The target is a HicA family addiction module toxin from Cyanophyceae.

Target sequence: MSRTITFAELEKLLLKLGFTALPTTGNHQVFKHQGSGALVVLPDYLKQAWVDTTHLVAVRRILLEYELLKEESFDLFFAKIPS

Starting nanobody sequence: EVQLVESGGGLVQPGGSLRLSCAASGRTSSIDIMAWYRQAPGKGRELVAGIGFEDLLRYADSVKGRFTISRDNAKNTLYLQMNSLRPEDTAVYYCVALVIEAGGRSSTSDSIKLYWGQGTLVTVSS

The predicted pose of the binder on its target:
């Protein structure tokens, strides 16, 4: 079972990196990093729900693409995420 | 501005136990995540165990059930209890601390800082 991070943990990481949650009218959450323009879009997870691997792959790619995380730091949060 | 010093490594027989310690000093209140990594000869560093946000504990599959990570916040010390040691656990074990600087608007490495200890050698051999 590849449980890596809950939504509460992922949200705290994004906020600490400088993302802000944007208001939405749908059943999803949007986070924007104002300095870089990066956007992270996630379903409406409950705080203690495990984040699906597909979403973690997308978040990893966004954070690396916008240089908001180094690859070595990513393993501390997202160990064993498939490419 | 965080310093980490590991101790507790040594030579132990298979099946034995060791407890590693990592003393943190400096700006320890800013530490967001602490973890143990290890590096076996000829291999890259791998995560062994970590304490993340909300005190979520993580373990590599190879150590689950045998290793226990813990932290004493009063002493700013991270521990790794290693039981049922195997020859493949032989490695230099490193303590690492991660600090996320609040309000970072840059994509530079200054938004996330990693501090590494010098490592402590664990040898599991008969």
């Amino acid at each position: 079972m590849s449980r890596t991070i809950t939504f509460a943990e992922l949200e705290k990481l994004l906020l600490k990196l400088g993302f802000t949650a944007l208001p939405t009218t749908g059943n999803h959450q949007v986070f924007k990093h104002q300095g870089s323009g990066a956007l992270v879009v996630l379903p409406d997870y409950l705080k203690q729900a495990w984040v699906d691997t597909t979403h973690l792959v997308a978040v990893r790619r966004i954070l690396l693409e916008y240089e908001l995380l180094k690859e070595e730091s990513f393993d501390l949060f997202f160990a064993k995420i498939p490419s | 501005e965080v310093q980490l010093v590991e101790s507790g490594g040594g030579l132990v027989q298979p099946g034995g136990s060791l407890r590693l310690s990592c003393a943190a000093s400096g700006r320890t209140s800013s530490i967001d995540i602490m973890a143990w990594y290890r590096q076996a000869p000829g291999k890259g560093r791998e995560l062994v165990a970590g304490i993340g946000f909300e005190d979520l504990l993580r373990y590599a599959d190879s150590v689950k059930g045998r290793f226990t990570i813990s932290r004493d916040n009063a002493k700013n010390t991270l521990y790794l209890q290693m039981n049922s040691l195997r020859p493949e656990d032989t490695a230099v074990y490193y303590c690492v601390a991660l600090v996320i600087e609040a309000g970072g608007r840059s994509s530079t490495s200054d938004s996330i800082k990693l501090y590494w200890g010098q490592g402590t050698l664990v040898t599991v051999s008969s």

All the structures and binding effects here are computed predictions, and none is measured.

We begin with R105V/S106D/L114I, all in the binder's CDR3 (numbering runs sequentially along each chain), and the set is predicted to be tolerated, about level with the start. R105 and S106 only graze the target, so they have little to lose. L114 rests against the target's E72, while isoleucine just brushes E72 and S73. The starting design remains our parent, the best design so far.

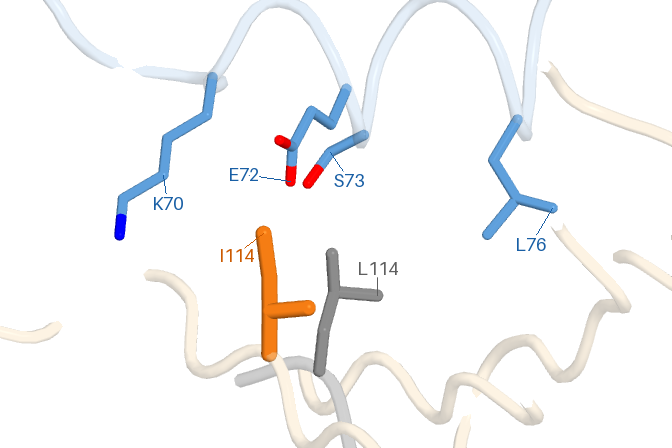
L114I beside target K70, E72, S73 and L76, with the old side chain gray, the new one orange and target residues blue. These views use one predicted model apiece and draw its polar contacts as dashes; the text goes by what most predictions agree on, which may be fewer bonds.

Round two, D32W/I112L, is predicted to be very damaging. In the parent, D32 in CDR1 forms a salt bridge with target K16, and I112 in CDR3 lies against target L17 and L69. Tryptophan removes the charge, and leucine shifts a branch point. The variant cannot be placed reliably on the target, and either change could be responsible.

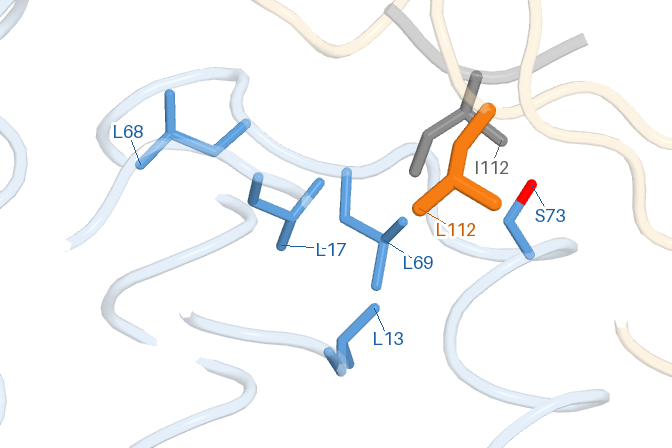
I112L among target L13, L17, L68, L69 and S73.

With D32W/A35M/E54G, predicted affinity is much lower. This removes two salt-bridging acids, D32 facing target K16 and CDR2's E54 facing target K12, and enlarges CDR1's A35, which skims target L76. No dependable complex emerges, so lost charge pairing is only a possible explanation.

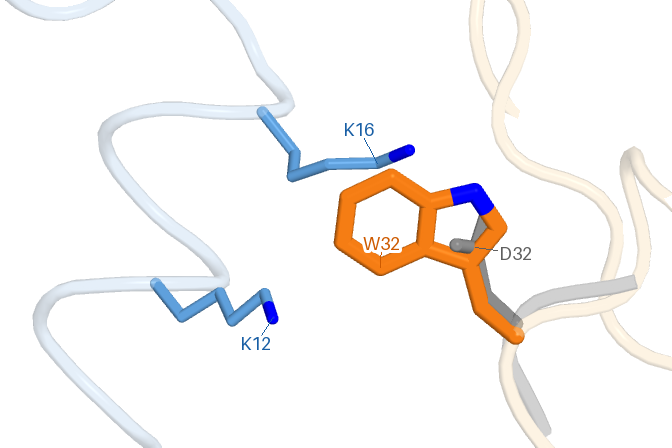
D32W laid onto the parent's pose, near target K12 and K16.

Next comes I33W/A102Q, which is predicted to be harmful. I33 in CDR1 sits on the target's hydrophobic L76 and F77, whereas A102 in CDR3 hardly reaches target K16. Tryptophan may be too bulky for position 33, though the variant's placement is too uncertain to tell.

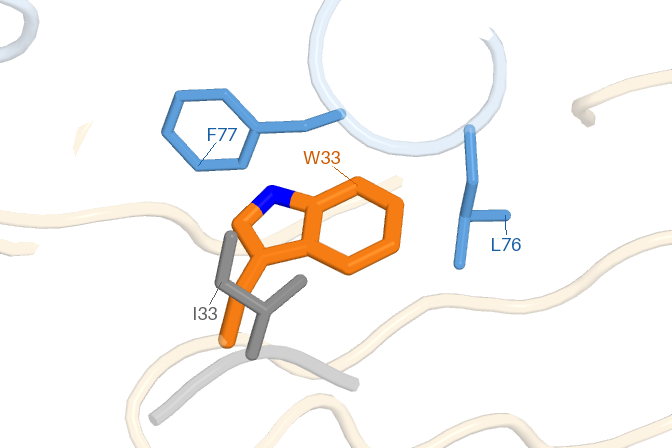
I33W next to target L76 and F77.

Round five makes two CDR3 mutations, S106Y/I112V, and predicted affinity is higher. Valine keeps isoleucine's contact with target L69 but gives up L17. Serine at 106 grazes target L68, and tyrosine finds no lasting partner. These contacts don't explain the gain. Both mutations go forward in the new parent.

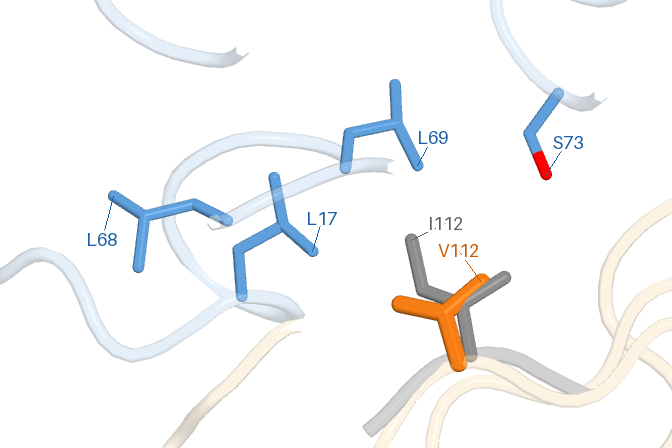
I112V with target L17, L68, L69 and S73.

On that parent, F53E/D110P is predicted to be severely damaging. F53 in CDR2 spreads its ring across target E9, K12, L13, K16 and F77, where even the lysines offer greasy stems. Glutamate plausibly suits that surface poorly. Proline also restricts the CDR3 backbone where D110 brushes target K70, and we have no trustworthy structure for the pair.

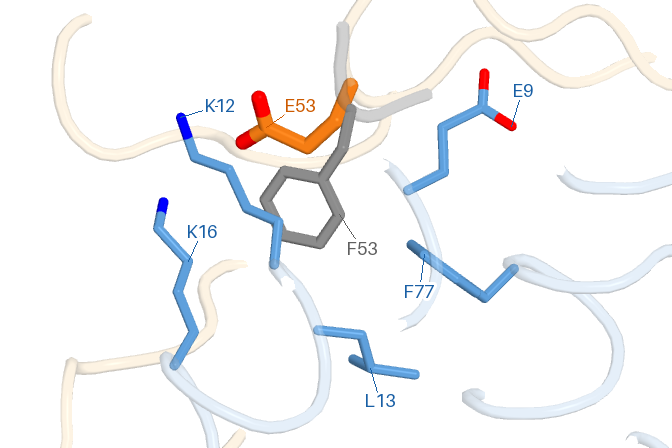
F53E facing target E9, K12, L13, K16 and F77.

D32Y/G52H gives far lower predicted affinity. The binder again loses the acid that pairs with target K16, and a ring replaces the CDR2 glycine that lies just within reach of target E9. Lost charge or crowding could each matter, but the modelled complex is unreliable.

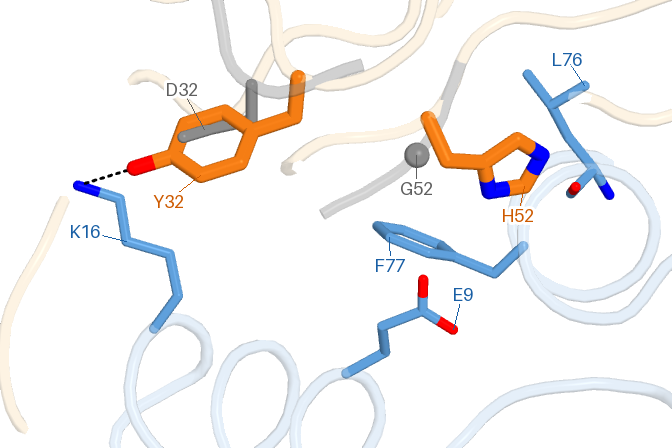
D32Y and G52H with target E9, K16, L76 and F77.

In round eight, L56P/Y59R/L114V is predicted to be very harmful. In the parent's CDR2, L56 leans on target E9 and W50, and Y59 lightly touches target K80; in CDR3, L114 meets target E72. Proline may distort the loop and arginine may repel the lysine, although there is no credible binding arrangement to confirm either.

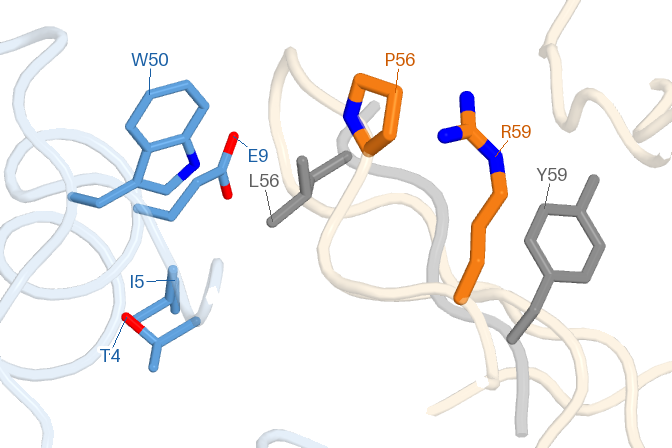
L56P and Y59R with target T4, I5, E9 and W50.

Predicted affinity is also much lower for F53V/L98I. Valine has less reach than the ring covering the target's K12, L13 and K16, and isoleucine reshapes the CDR3 side chain resting on target L76 and F77. The variant has no clear placement. Since both replacements are hydrophobic, the result suggests that size and shape matter too.

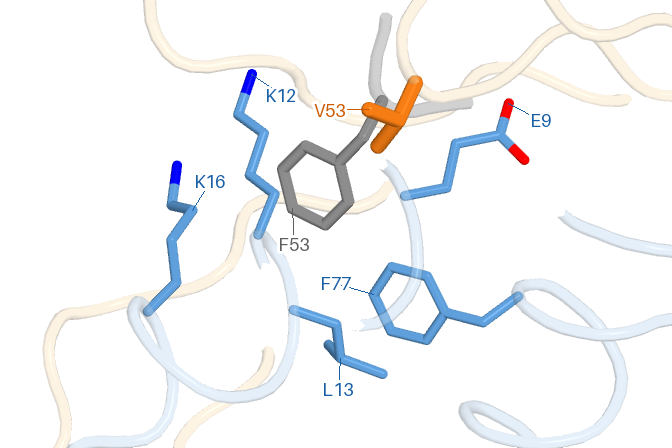
F53V opposite target E9, K12, L13, K16 and F77.

Round ten, I100T/Y106T in CDR3, is predicted to be harmful. I100 contacts target K16 and L17, and the smaller, more polar threonine keeps only K16. T106 gains a glancing touch on target H33. Elsewhere, binder E54 gains a salt bridge to target K12, while binder R58 loses one to target E9. Reduced hydrophobic cover may contribute, and we keep the parent.

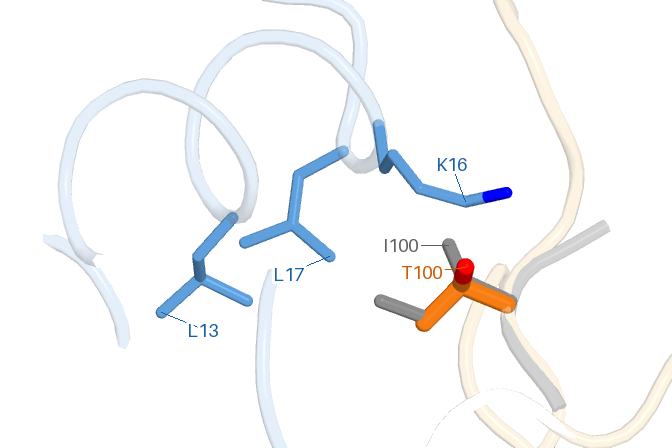
I100T beside target L13, K16 and L17.

Now take I33M/S109A, which is predicted to be advantageous. The longer, flexible methionine moves this CDR1 contact from target L76 and F77 to F77 and F78. In CDR3, alanine preserves serine's backbone hydrogen bond to target E67 and its contact with K70, and adds L68 and L69. Binder Y37 also gains a hydrogen bond to the backbone of target L76, and binder V96 meets target F77, though binder D61 loses its salt bridge to target K80. A better hydrophobic fit seems plausible, but we cannot divide the credit. This becomes the parent.

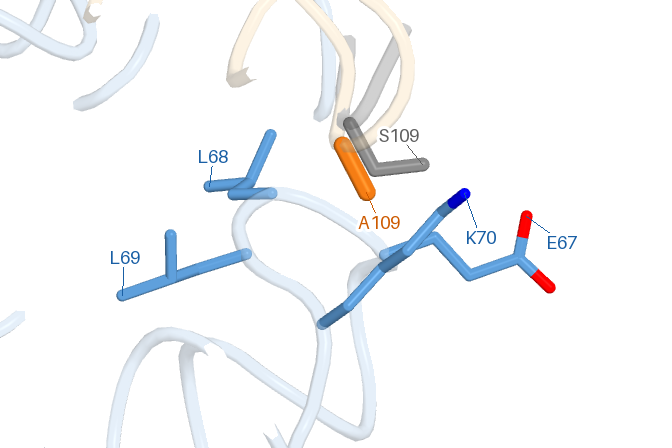
S109A along target E67, L68, L69 and K70.

S30D/L56A/G103S follows and is predicted to be helpful. Alanine at 56 keeps leucine's contact with target E9 and lets go of W50. Position 30 in CDR1 has no stable contact before or after, and position 103 in CDR3 loses a faint one with target K16. Binder E54 trades its salt bridge with target K12 for contact with A8. Nothing here clearly accounts for the improvement, and all three mutations join the parent.

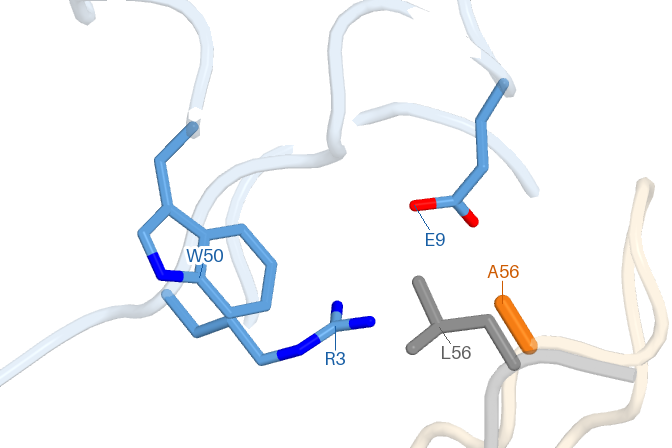
L56A near target R3, E9 and W50.

For M34W/F53E, predicted affinity is far lower. Position 34 in CDR1 only skims target F77 with either side chain. F53 covers target K12, L13, K16 and F78; glutamate makes a salt bridge to K12 and a backbone hydrogen bond to E9, but abandons L13, K16 and F78. The polar bonds apparently fail to replace the ring, though tryptophan could also disturb the nanobody's core.

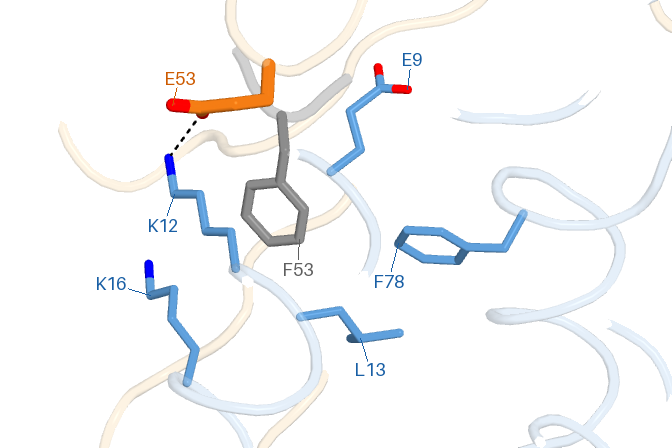
F53E with target E9, K12, L13, K16 and F78.

Round fourteen, E54D/Y106F, is predicted to be harmless, with no real gain. The shorter acid exchanges contact with target A8 for a salt bridge to K12, and phenylalanine loses the contact that Y106 now makes with target G35. The effects may be small or may cancel. The parent stands.

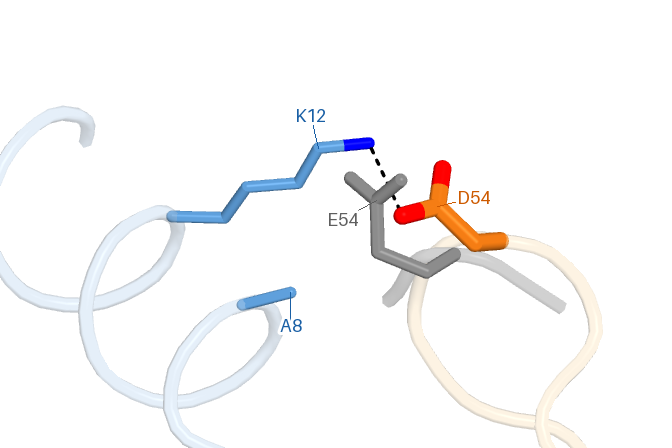
E54D beside target A8 and K12.

R58Q/V96A is predicted to be highly damaging. R58 in CDR2 donates hydrogen bonds to the backbone of target F77 and A79 and lies against I81. The shorter, neutral glutamine instead bonds to the backbone of L76. At the base of CDR3, alanine loses valine's contact with target F77. Both mutations seem to loosen the hold on the same stretch of the target.

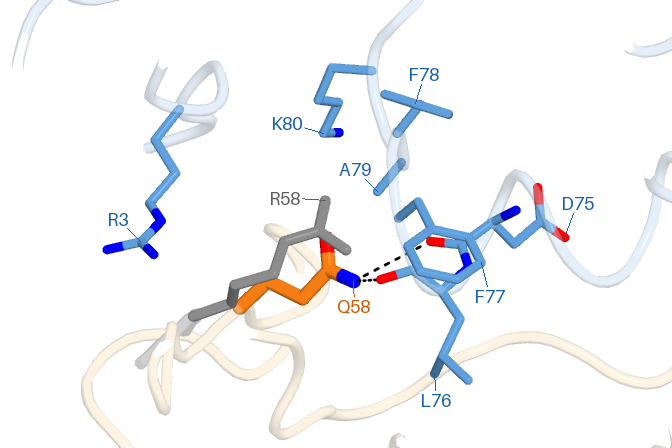
R58Q with target R3 and the stretch from D75 to K80.

Moving to M33I/A56R/R105V, we find much lower predicted affinity. Isoleucine retains target F77 but loses F78, and binder Y37 loses its hydrogen bond to target L76. Arginine at 56 adds a salt bridge to target E9 and contact with W50, while position 105 touches target Q34 either way. The new charge pair does not rescue the design, perhaps because the fit around target F78 matters more.

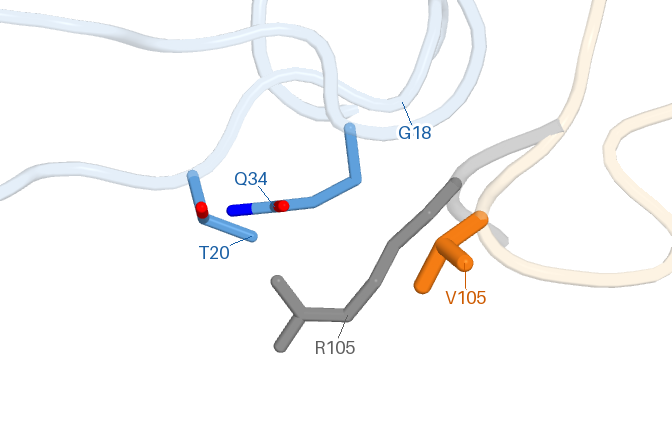
R105V near target G18, T20 and Q34.

In round seventeen, F53K/V96L is predicted to be very harmful. Lysine puts a positive charge where the ring lies on the target's K12 and K16, and leucine adds bulk where V96 meets target F77. Repulsion and crowding are reasonable guesses, but the variant settles into no reliable position.

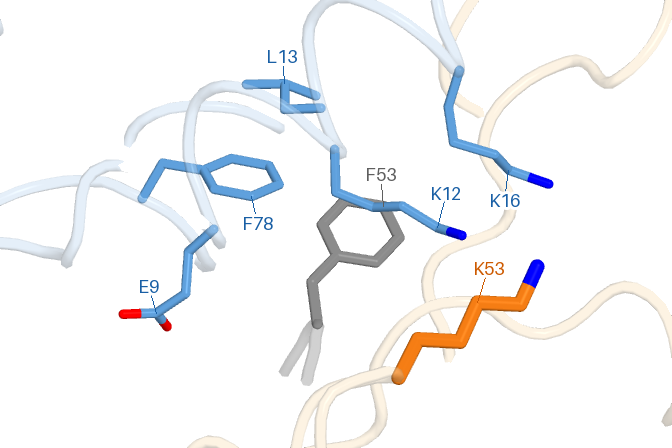
F53K laid onto the parent's pose, with target E9, K12, L13, K16 and F78.

F53I/T108Y/V112E is predicted to be strongly damaging. Isoleucine keeps target K12 and L13 but misses K16 and F78. In CDR3, tyrosine turns threonine's light touches into a backbone hydrogen bond with target E67 and packing against L68. Glutamate keeps valine's contact with target L69 and adds hydrogen bonds to K70 and S73, while binder D110 loses its salt bridge to target K70. The missing ring, or a charge beside a leucine, may outweigh the additions.

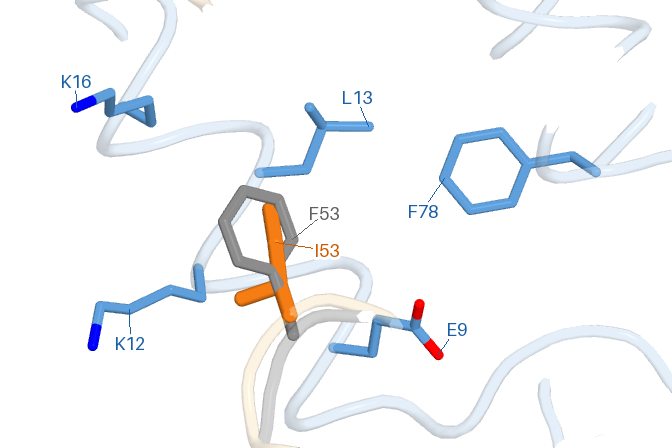
F53I facing target E9, K12, L13, K16 and F78.

With M33V/L57K, predicted affinity is lower. Valine sits on target L76 and F77, as the original isoleucine does, instead of reaching F78, and binder Y37 again loses its hydrogen bond. In CDR2, lysine drops leucine's faint contact with target R3. This fits a preference for methionine at 33, without isolating it, and the parent is unchanged.

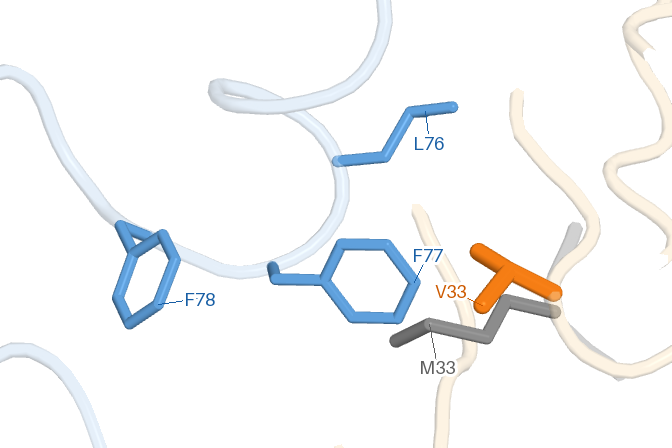
M33V beside target L76, F77 and F78.

The best design overall is the one from round twelve, carrying S30D/I33M/L56A/G103S/S106Y/S109A/I112V. Its predicted affinity is much higher than the starting design's, and its interface is modelled with confidence.

Final sequence: EVQLVESGGGLVQPGGSLRLSCAASGRTSDIDMMAWYRQAPGKGRELVAGIGFEDALRYADSVKGRFTISRDNAKNTLYLQMNSLRPEDTAVYYCVALVIEASGRYSTADSVKLYWGQGTLVTVSS

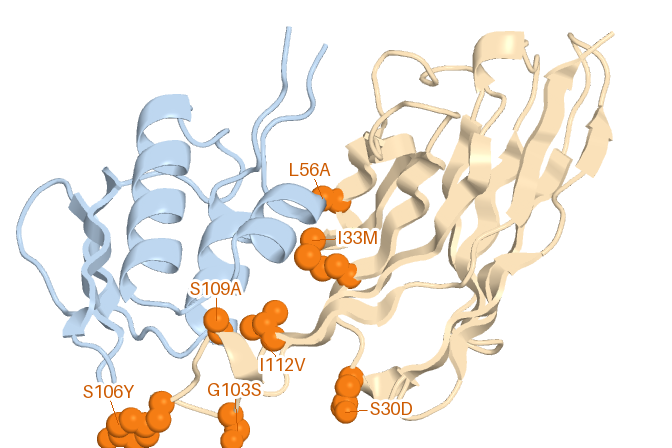
The whole final complex, with the target pale blue, the binder pale orange and side chains that differ from the start as orange spheres.

So what does this target want? Every round changes several residues, so preferences at single positions are inferences. The predictions favor closely fitted hydrophobic cover for the target's L76, F77 and F78, supplied by a flexible methionine at binder position 33, with A35, Y37, V96, L98, L114 and W116. They favor phenylalanine at binder position 53, spanning target K12, L13, K16 and F78; every design that replaces it fares far worse.

Around that core, they favor an acid at binder position 32 and a hydrophobic residue at 100, both facing target K16, and arginine at 58 to reach the target's backbone. In CDR3, the small A109 and V112 suit the target's E67 to K70 loop, with binder D110 pairing with target K70. Binder positions 54 and 106 appear to accept conservative changes, and alanine suffices at 56.

On the binder, the predictions argue against charged or smaller side chains at 53, aromatics at 32, tryptophan or short branched residues at 33, and resizing V96. Nor do they favor adding a salt bridge or hydrogen bond at the expense of the hydrophobic fit.